# A minibinder against a calcineurin-like phosphoesterase domain

The target was a calcineurin-like phosphoesterase domain-containing protein from Bacteroidota, possibly represented here by a single domain.

Target sequence: MENVLSDASPNIKWKLVVGHHPMYTGGSRTEGYDTKAIRNSLKPLLDKYKVDAYINGHEHSLQHIKPAGVTHHFISGAASERTAVKLIPDARMVASTYGFMLFSVTANHMLVQTIDYNGQIIYSSNIAK

Starting binder, 63 residues: QILKGDIEKLFVAVDASLDDEEVRRIVEKFAKEYGVPKENIVYIFPGMDEFSVFLVESNSSNQ

Here is the predicted structure of the unmutated complex.
Amino acid sequence: MENVLSDASPNIKWKLVVGHHPMYTGGSRTEGYDTKAIRNSLKPLLDKYKVDAYINGHEHSLQHIKPAGVTHHFISGAASERTAVKLIPDARMVASTYGFMLFSVTANHMLVQTIDYNGQIIYSSNIAK
Amino acid sequence: QILKGDIEKLFVAVDASLDDEEVRRIVEKFAKEYGVPKENIVYIFPGMDEFSVFLVESNSSNQ
Repeated sequence: MENVLSDASPNIKWKLVVGHHPMYTGGSRTEGYDTKAIRNSLKPLLDKYKVDAYINGHEHSLQHIKPAGVTHHFISGAASERTAVKLIPDARMVASTYGFMLFSVTANHMLVQTIDYNGQIIYSSNIAK
Repeated sequence: QILKGDIEKLFVAVDASLDDEEVRRIVEKFAKEYGVPKENIVYIFPGMDEFSVFLVESNSSNQ
């Protein structure tokens, strides 16, 4: 992972990392051991290389969380199950609903849309560079 | 606002436990509406065992 993230090419506009565990969540794992462990081990790398998005699952909900720093955190785990979720600090959206996420990436914008199974957009966030 | 033809990549983050036809149908409708060719649609399944890294490049418009 670090070898790829260290690429200094000026043509790279966006860096996205997909992983297992959330670092921040409004679900039952908010203070979980694995949540804290992945935050301690991976967050320094994401900060060092200015990763724009960390996309993960395991929580059966849809969430967008933006703590201090560059990285936006997304949970997209509510395809077949959904569990309770609460609003936490730095959360921009939390939803206990079935759906998935689209990331429409241009040179200067990343539009994140949360889509339900009827094809309806239930949340939208445009991240500009 | 997203203009047709501006999207370089469309990432679809969907739980690995549900890779079904309905999700693909919805995504294909969005891709057609926004002018995103199928080769620029990337399905990602968060929560799998390995980390994935995606670097998105774009050319400068000042050529």

The site was a largely hydrophobic surface built around two target strands, Lys13–Val18 and Phe100–Val105, with neighbouring helices and loops. The binder paired its third strand with the former and its first strand with the latter, while its helix lay over target Phe100.

All structures and binding outcomes described here were computed, not measured. Each round made several replacements in the parent, the best design up to that point.

## Round 1: valine 27 to serine, isoleucine 44 to valine, valine 56 to tryptophan

The binder's helical Val27 touched target Phe100, second-strand Ile44 touched target Val18 and Ile55, and third-strand Val56 touched target Trp14 and Val105. With these replacements, binding was expected to stay about level with the starting design, which remained the parent.

Both smaller side chains gave up packing, whereas Trp56 reached further, to target Lys13, Thr106 and Ala107. Gains and losses may have cancelled.

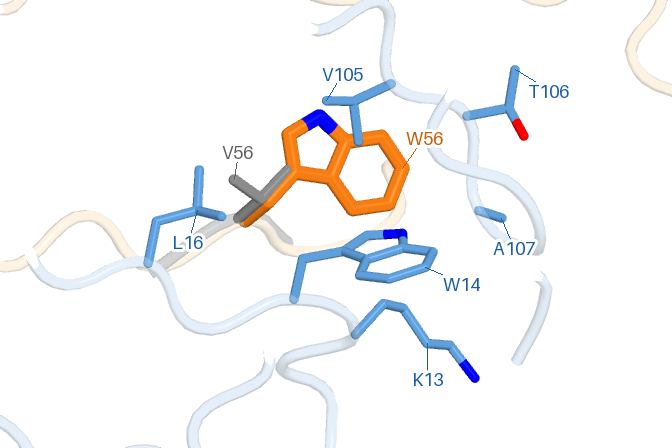
Valine 56 to tryptophan near target Trp14, Val105 and Ala107, with the old side chain gray, the new one orange and target residues blue. These views use one predicted model apiece and draw its polar contacts as dashes; the discussion ignores those that don't recur across predictions.

## Round 2: glutamate 8 to aspartate, valine 12 to leucine, methionine 48 to leucine

In the binder's first strand, Glu8 hydrogen-bonded backbone to backbone with target Val105, and Val12 touched target Phe100 and Leu102. Its loop residue Met48 grazed target His20. Predicted engagement of the target waned, and the variant was dropped.

Only position 12 changed partners, losing target Leu102. That contact had also vanished harmlessly in round 1, so the decline lacked a clear explanation.

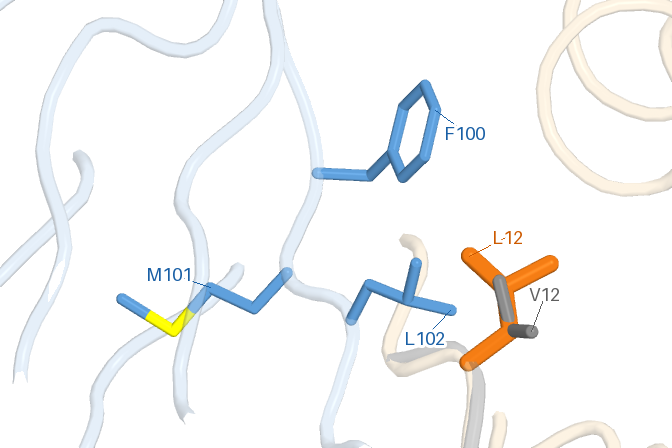
Valine 12 to leucine beside target Phe100 and Leu102.

## Round 3: serine 52 to tryptophan, leucine 55 to glutamate

In the binder's third strand, Ser52 paired with target Val18, and Leu55 rested against target Val4, Ile12 and Lys15. The modelled interaction was roughly preserved, and the parent stood.

Trp52 kept the pairing, which required only its backbone. Glu55 retained just target Ile12 and brought a like charge near target Asp7, surprisingly at no evident net cost.

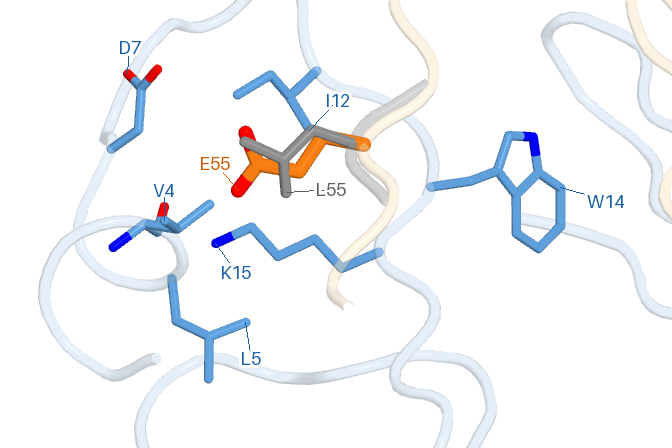
Leucine 55 to glutamate near target Val4, Asp7, Ile12 and Lys15.

## Round 4: phenylalanine 51 to tyrosine, leucine 55 to alanine, serine 58 to alanine

The binder's loop residue Phe51 nestled among target Met1, Gly19, Ile38 and Leu42. Leu55 lay as before, and Ser58, just past the third strand, paired with target Asn11 and touched Lys13. Binding was expected to remain similar, so nothing was adopted.

Tyr51 exchanged target Ile38 for Tyr54, Ala55 touched only target Ile12, and Ala58 kept serine's contacts. The retained aromatic ring probably still filled its hollow.

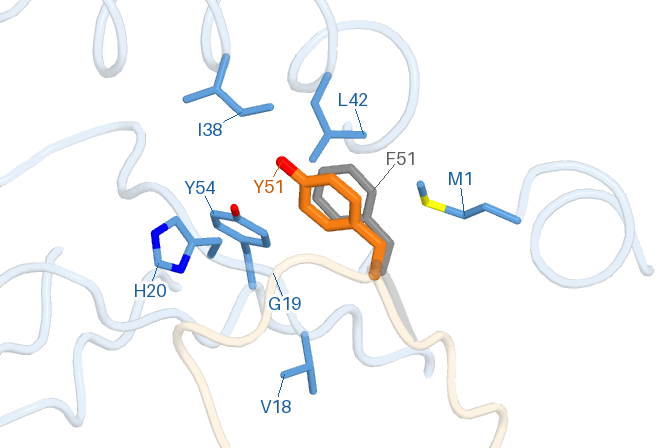
Phenylalanine 51 to tyrosine among target Met1, Ile38, Leu42 and Tyr54.

## Round 5: phenylalanine 11 to valine, valine 56 to isoleucine

The binder's first-strand Phe11 touched target Leu16, Phe103 and Val105, and its Val56 touched target Trp14 and Val105. Predicted engagement intensified, and this variant became the parent.

Val11 relinquished target Val105, while Ile56 added target Leu16, and both kept their backbone pairing. Binder Tyr34 also settled against target Ser104. Shrinking one side chain and enlarging the other may have improved their shared fit, and β-branched residues suit strands, but neither replacement was tested alone.

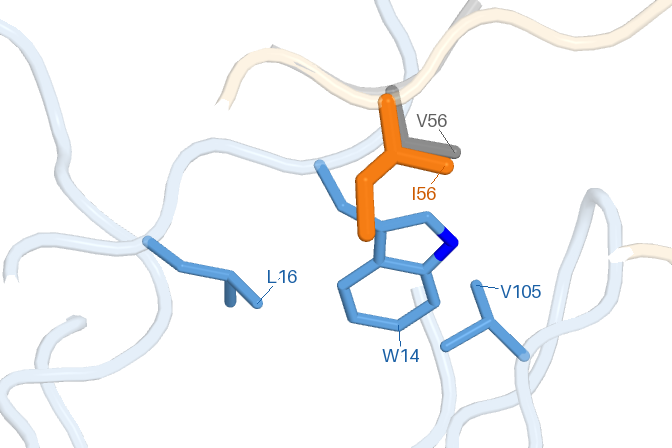
Valine 56 to isoleucine beside target Trp14, Leu16 and Val105.

## Round 6: aspartate 15 to threonine, phenylalanine 54 to glutamate

The binder's loop residue Asp15 touched target Gly77 and Ala79, while third-strand Phe54 paired with target Leu16 and covered Val18. The computed interaction was essentially preserved, leaving the parent in place.

Thr15 kept aspartate's contacts. Glu54 left target Val18 for Leu16 but stayed paired, suggesting that the backbone mattered more here than the ring.

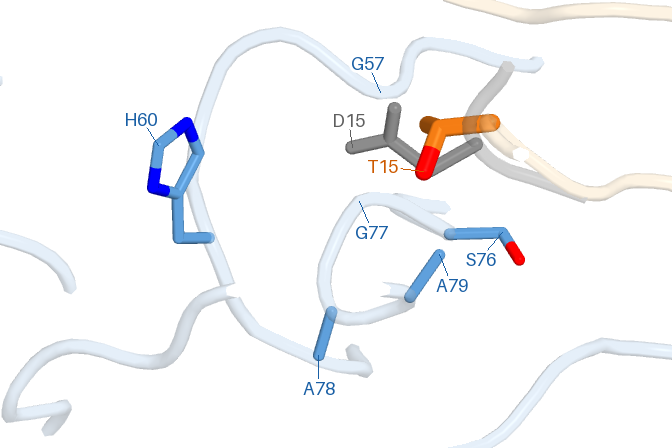
Aspartate 15 to threonine near target Gly77 and Ala79.

## Round 7: aspartate 15 to tyrosine, tyrosine 34 to threonine, valine 53 to leucine

Binder Asp15 adjoined target Gly77 and Ala79. Helical Tyr34 touched target Ser104 and hydrogen-bonded to Gln113, and third-strand Val53 touched target Met1, Val4 and Leu5. Binding was expected to decrease relative to the parent, which was retained.

Tyr15 extended to target His20, Gly57 and His60, but Thr34 lost steady contact, Leu53 lost target Met1, and binder Phe30 left target Ile121. Crowding at position 15 or the combined losses could have been responsible.

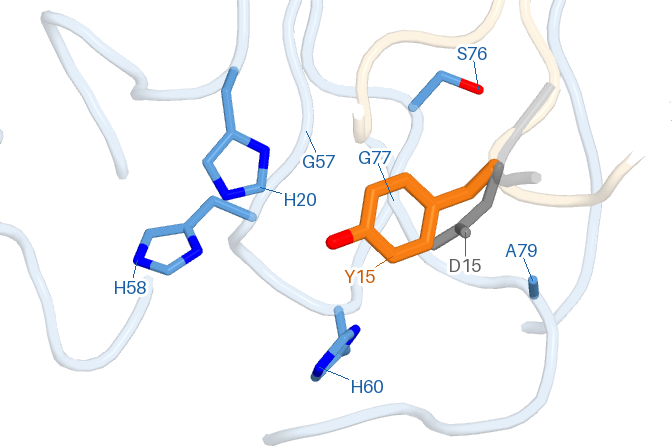
Aspartate 15 to tyrosine near target His20, Gly57, His60 and Gly77.

## Round 8: aspartate 15 to asparagine, proline 46 to isoleucine, glycine 47 to alanine

Binder Asp15 again started beside target Gly77 and Ala79. In another binder loop, Pro46 touched target Ile55 and Asn56, and Gly47 made a backbone hydrogen bond to target His20. Predicted engagement persisted almost unchanged, and the parent stayed.

Asn15 gained a hydrogen bond to the backbone of target Gly77, while Ala47 lost the one to His20. Ile46 traded target Ile55 for Ser76. These exchanges plausibly balanced out.

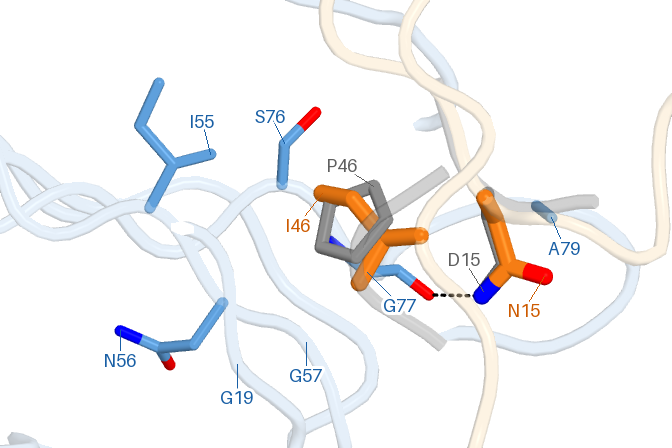
Proline 46 to isoleucine and aspartate 15 to asparagine near target Asn56, Ser76 and Gly77.

## Round 9: aspartate 15 to isoleucine, valine 23 to isoleucine, phenylalanine 51 to isoleucine

Binder Asp15 bordered target Gly77 and Ala79, helical Val23 touched target Phe100, and Phe51 contacted target Met1, Gly19, Ile38, Leu42 and Tyr54. The modelled interaction was weakened, and the variant was discarded.

Ile15 kept its neighbours and Ile23 added target Tyr117, but Ile51 reached only target Met1. Binder Val11 also lost its packing against target Phe103. Since tyrosine had been tolerated at position 51, losing the ring was the likeliest cause, though it was not isolated.

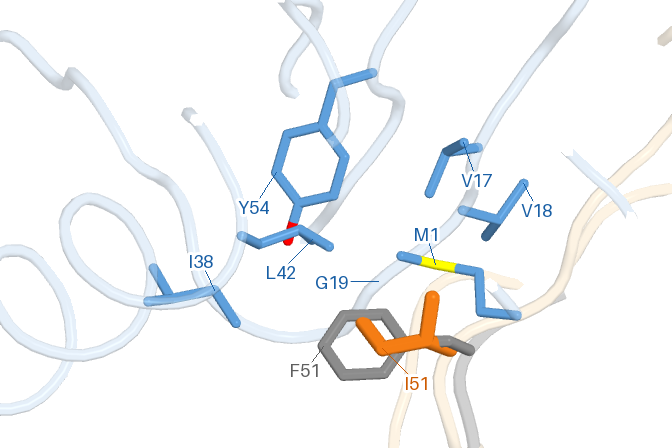
Phenylalanine 51 to isoleucine among target Met1, Ile38, Leu42 and Tyr54.

## Round 10: proline 46 to serine, isoleucine 56 to phenylalanine

Binder Pro46 lay against target Ile55 and Asn56, and binder Ile56 against target Trp14, Leu16 and Val105. Binding was expected to hold roughly level, so the parent was kept.

Ser46 left target Ile55 but hydrogen-bonded to the backbone of Ser76. Phe56 lost target Val105 yet stayed paired. As in round 1, position 56 seemed to have room for an aromatic ring.

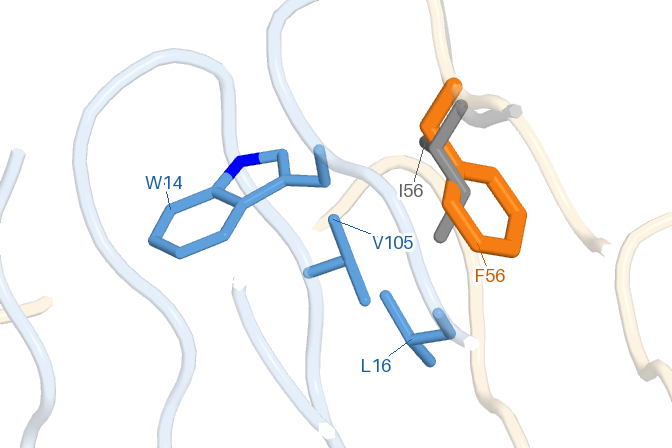
Isoleucine 56 to phenylalanine beside target Trp14, Leu16 and Val105.

## Round 11: phenylalanine 54 to tyrosine, serine 58 to phenylalanine

Binder Phe54 covered target Val18, while binder Ser58 paired with target Asn11 and touched Lys13 and Ala107. Predicted engagement persisted much as before, and neither replacement was carried forward.

Tyr54 reproduced phenylalanine's contacts, and Phe58 added target Val105 and Thr106. Extra packing at this edge of the site apparently counted for little.

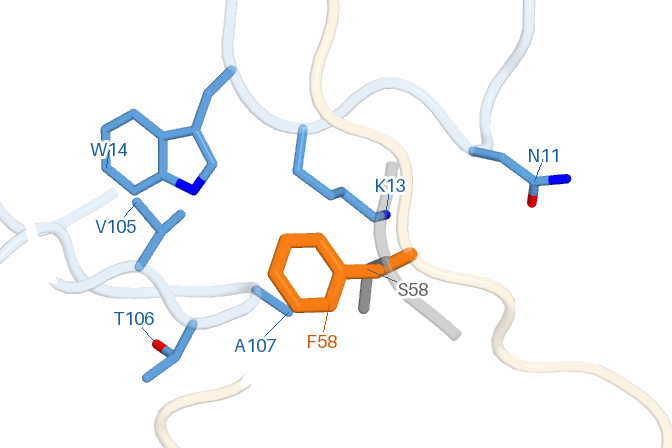
Serine 58 to phenylalanine near target Lys13, Val105, Thr106 and Ala107.

## Round 12: serine 52 to proline, valine 53 to proline, phenylalanine 54 to tyrosine

In the binder's third strand, Ser52 and Phe54 paired with target Val18 and Leu16, and Val53 touched target Met1, Val4 and Leu5. The computed interaction was broadly preserved, and the parent stood.

Proline lacks an amide hydrogen and disrupts strands. Pairing disappeared at positions 52 and 54, and Pro53 now touched target Met1 and Val17. Elsewhere, binder Leu18 gained target Ala78 and Tyr98, and binder Asp20 hydrogen-bonded to target Tyr117, perhaps compensating.

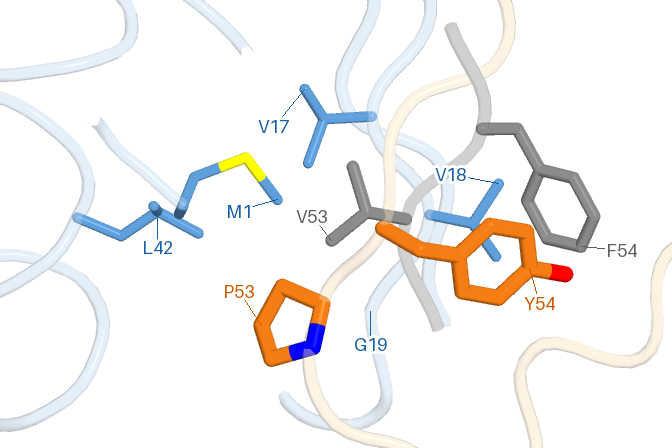
Valine 53 to proline and phenylalanine 54 to tyrosine near target Met1, Val17 and Val18, with the old binder laid onto the new pose.

## Round 13: isoleucine 44 to methionine, serine 61 to tyrosine, asparagine 62 to tryptophan

Binder Ile44 touched target Val18 and Ile55. In the binder's tail, Ser61 had no lasting contact and Asn62 brushed target Asn11. Binding was expected to remain comparable, and the parent continued.

Met44 kept only target Val18. Neither new aromatic residue found a steady partner, probably because the tail lay outside the site.

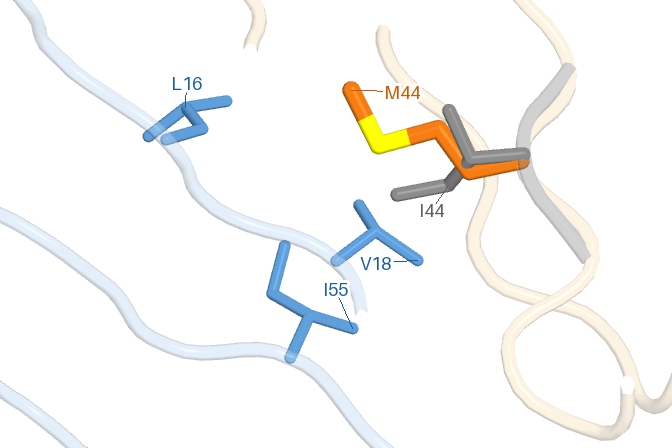
Isoleucine 44 to methionine near target Val18 and Ile55.

## Round 14: serine 17 to phenylalanine, isoleucine 44 to valine

The binder's loop residue Ser17 skimmed target Ala79 and Ser80, and its Ile44 bridged target Val18 and Ile55. Predicted engagement was little changed, so the parent remained.

Phe17 merely grazed target Ser80. Val44 again lost target Ile55, a contact that appeared dispensable.

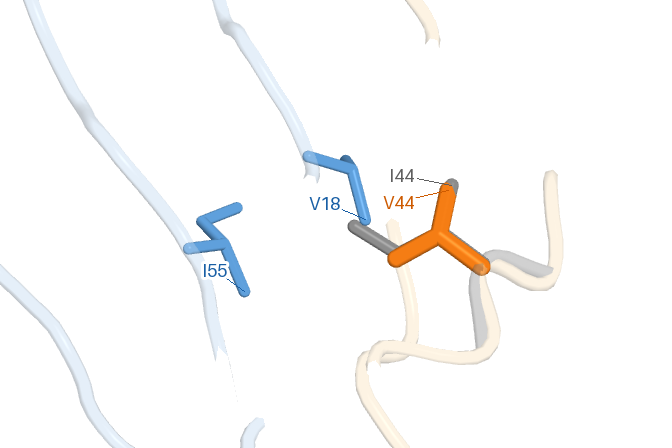
Isoleucine 44 to valine near target Val18 and Ile55.

## Round 15: valine 53 to threonine, leucine 55 to isoleucine

Binder Val53 touched target Met1, Val4 and Leu5, and binder Leu55 touched target Val4, Ile12 and Lys15. The modelled interaction was largely preserved, and the variant was set aside.

Thr53 lost only target Met1, and Ile55 kept all of leucine's partners. Both resembled their predecessors in size, which probably explained the tolerance.

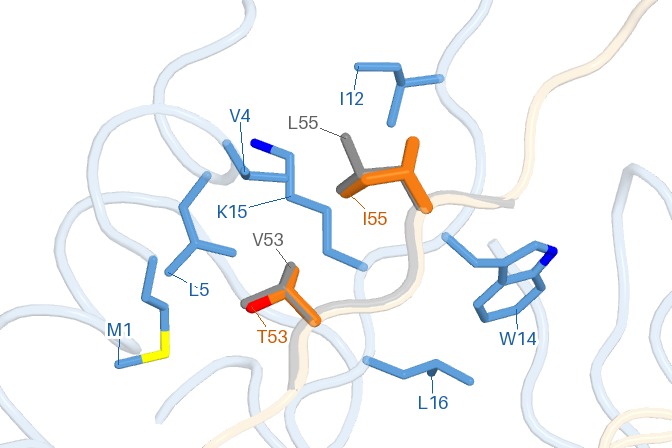
Leucine 55 to isoleucine and valine 53 to threonine near target Val4, Leu5 and Ile12.

## Round 16: aspartate 15 to glutamine, tyrosine 34 to phenylalanine

Binder Asp15 touched target Gly77 and Ala79, while binder Tyr34 touched target Ser104 and hydrogen-bonded to Gln113. Binding was expected to stay near that of the parent, which was kept.

Gln15 retained aspartate's neighbours. Phe34, lacking the hydroxyl, lost steady contact, while binder Leu18 gained contacts with target Ala78 and Tyr117. Losing Tyr34's contacts was therefore unlikely to be the whole explanation for round 7.

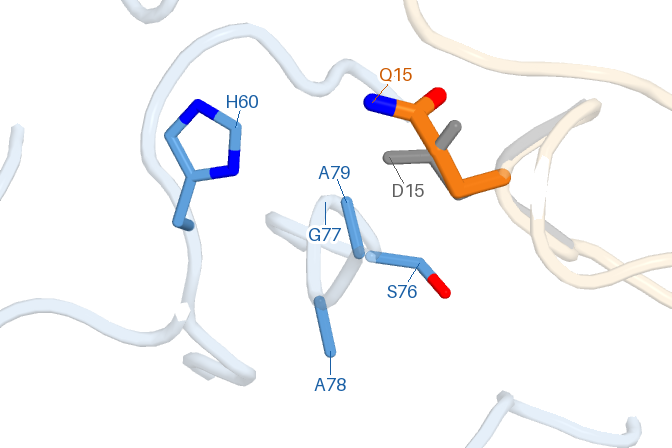
Aspartate 15 to glutamine near target Gly77 and Ala79.

## Round 17: isoleucine 7 to valine, glutamate 8 to leucine, phenylalanine 54 to tyrosine

At the entry to the binder's first strand, Ile7 touched target Ser104 and Glu8 paired with target Val105. Binder Phe54 paired with target Leu16 and covered Val18. Predicted engagement intensified, making this variant the new parent.

Val7 and Tyr54 kept the old contacts, while Leu8 added packing against target Thr106. Binder Leu18 and Asp20 gained target Ala78 and Tyr117, respectively, although binder Asp15 left target Gly77 and Ile26 left Tyr117. A nonpolar side chain at position 8 plausibly helped, since Tyr54 had featured in level variants before, but no replacement was isolated.

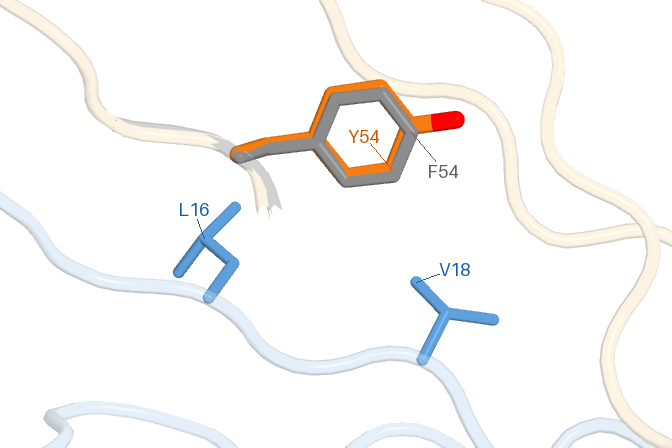
Phenylalanine 54 to tyrosine beside target Leu16 and Val18.

## Round 18: methionine 48 to histidine, aspartate 49 to glutamine, serine 58 to aspartate

In the binder's loops, Met48 made a backbone hydrogen bond to target His20, Asp49 grazed that residue, and Ser58 paired with target Asn11 beside Lys13. The computed interaction was about preserved, and the parent stayed.

His48 lost the hydrogen bond, Gln49 gained target Val18, and Asp58 added target Ala107. These peripheral exchanges seemingly offset one another.

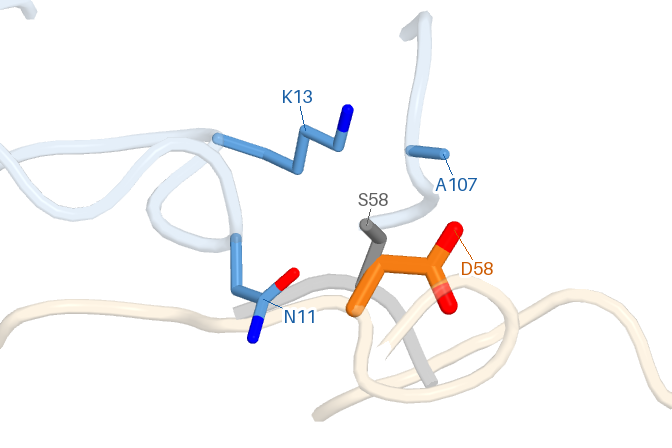
Serine 58 to aspartate near target Asn11, Lys13 and Ala107.

## Round 19: glutamate 22 to lysine, valine 53 to proline

The binder's helical Glu22 brushed target Tyr117, and its Val53 touched target Met1, Val4 and Leu5. Binding was expected to stay roughly level, and the parent was retained.

Lys22 lay against target Tyr117 and hydrogen-bonded to its backbone. Pro53 kept valine's partners, but binder Tyr54 slipped off target Val18, possibly cancelling the gain.

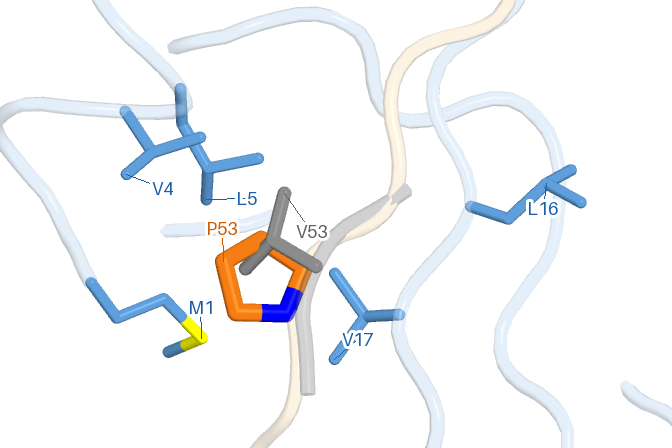
Valine 53 to proline near target Met1, Val4 and Leu5.

## The resulting design

The best design came from round 17 and carried Val7, Leu8, Val11, Tyr54 and Ile56. It was predicted to bind better than the starting design, with a confidently modelled interface.

Final sequence: QILKGDVLKLVVAVDASLDDEEVRRIVEKFAKEYGVPKENIVYIFPGMDEFSVYLIESNSSNQ

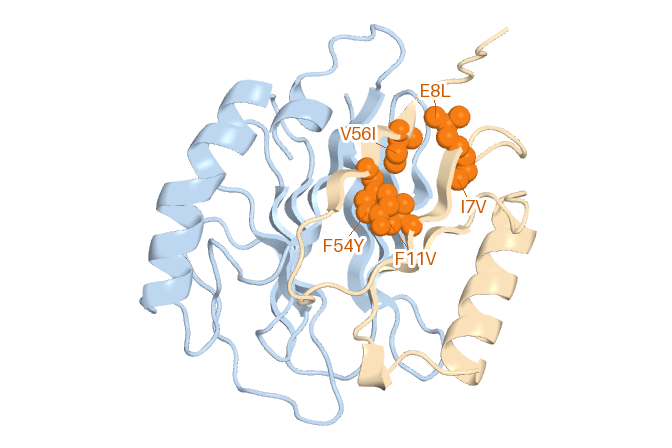
The final complex, with the target pale blue, the binder pale orange and side chains that differ from the start shown as orange spheres.

## What the target wanted from a binder

The predictions favored a binder that paired backbones along both target strands, through binder positions 8–13 and 52–58, and covered the adjoining surface with hydrophobic side chains. Binder Leu10, Val12, Val14, Val23, Ile26, Val27 and Phe30 covered the patch around target Phe100 and Leu102, though most were never varied.

They favored Val11 together with Ile56 against target Leu16, Phe103 and Trp14, and Leu8 beside target Thr106 in combination with Val7 and Tyr54. Binder position 51 appeared to need an aromatic ring near target Leu42, and position 15 accepted small or medium polar residues. Binder positions 44, 46, 54, 55 and 58 tolerated varied side chains, and aromatic residues in the tail brought no predicted gain.

The replacements to avoid, each seen only within a combination predicted to bind less well, were chiefly isoleucine at binder position 51, tyrosine or isoleucine at 15, and leucine at 12 alongside aspartate at 8.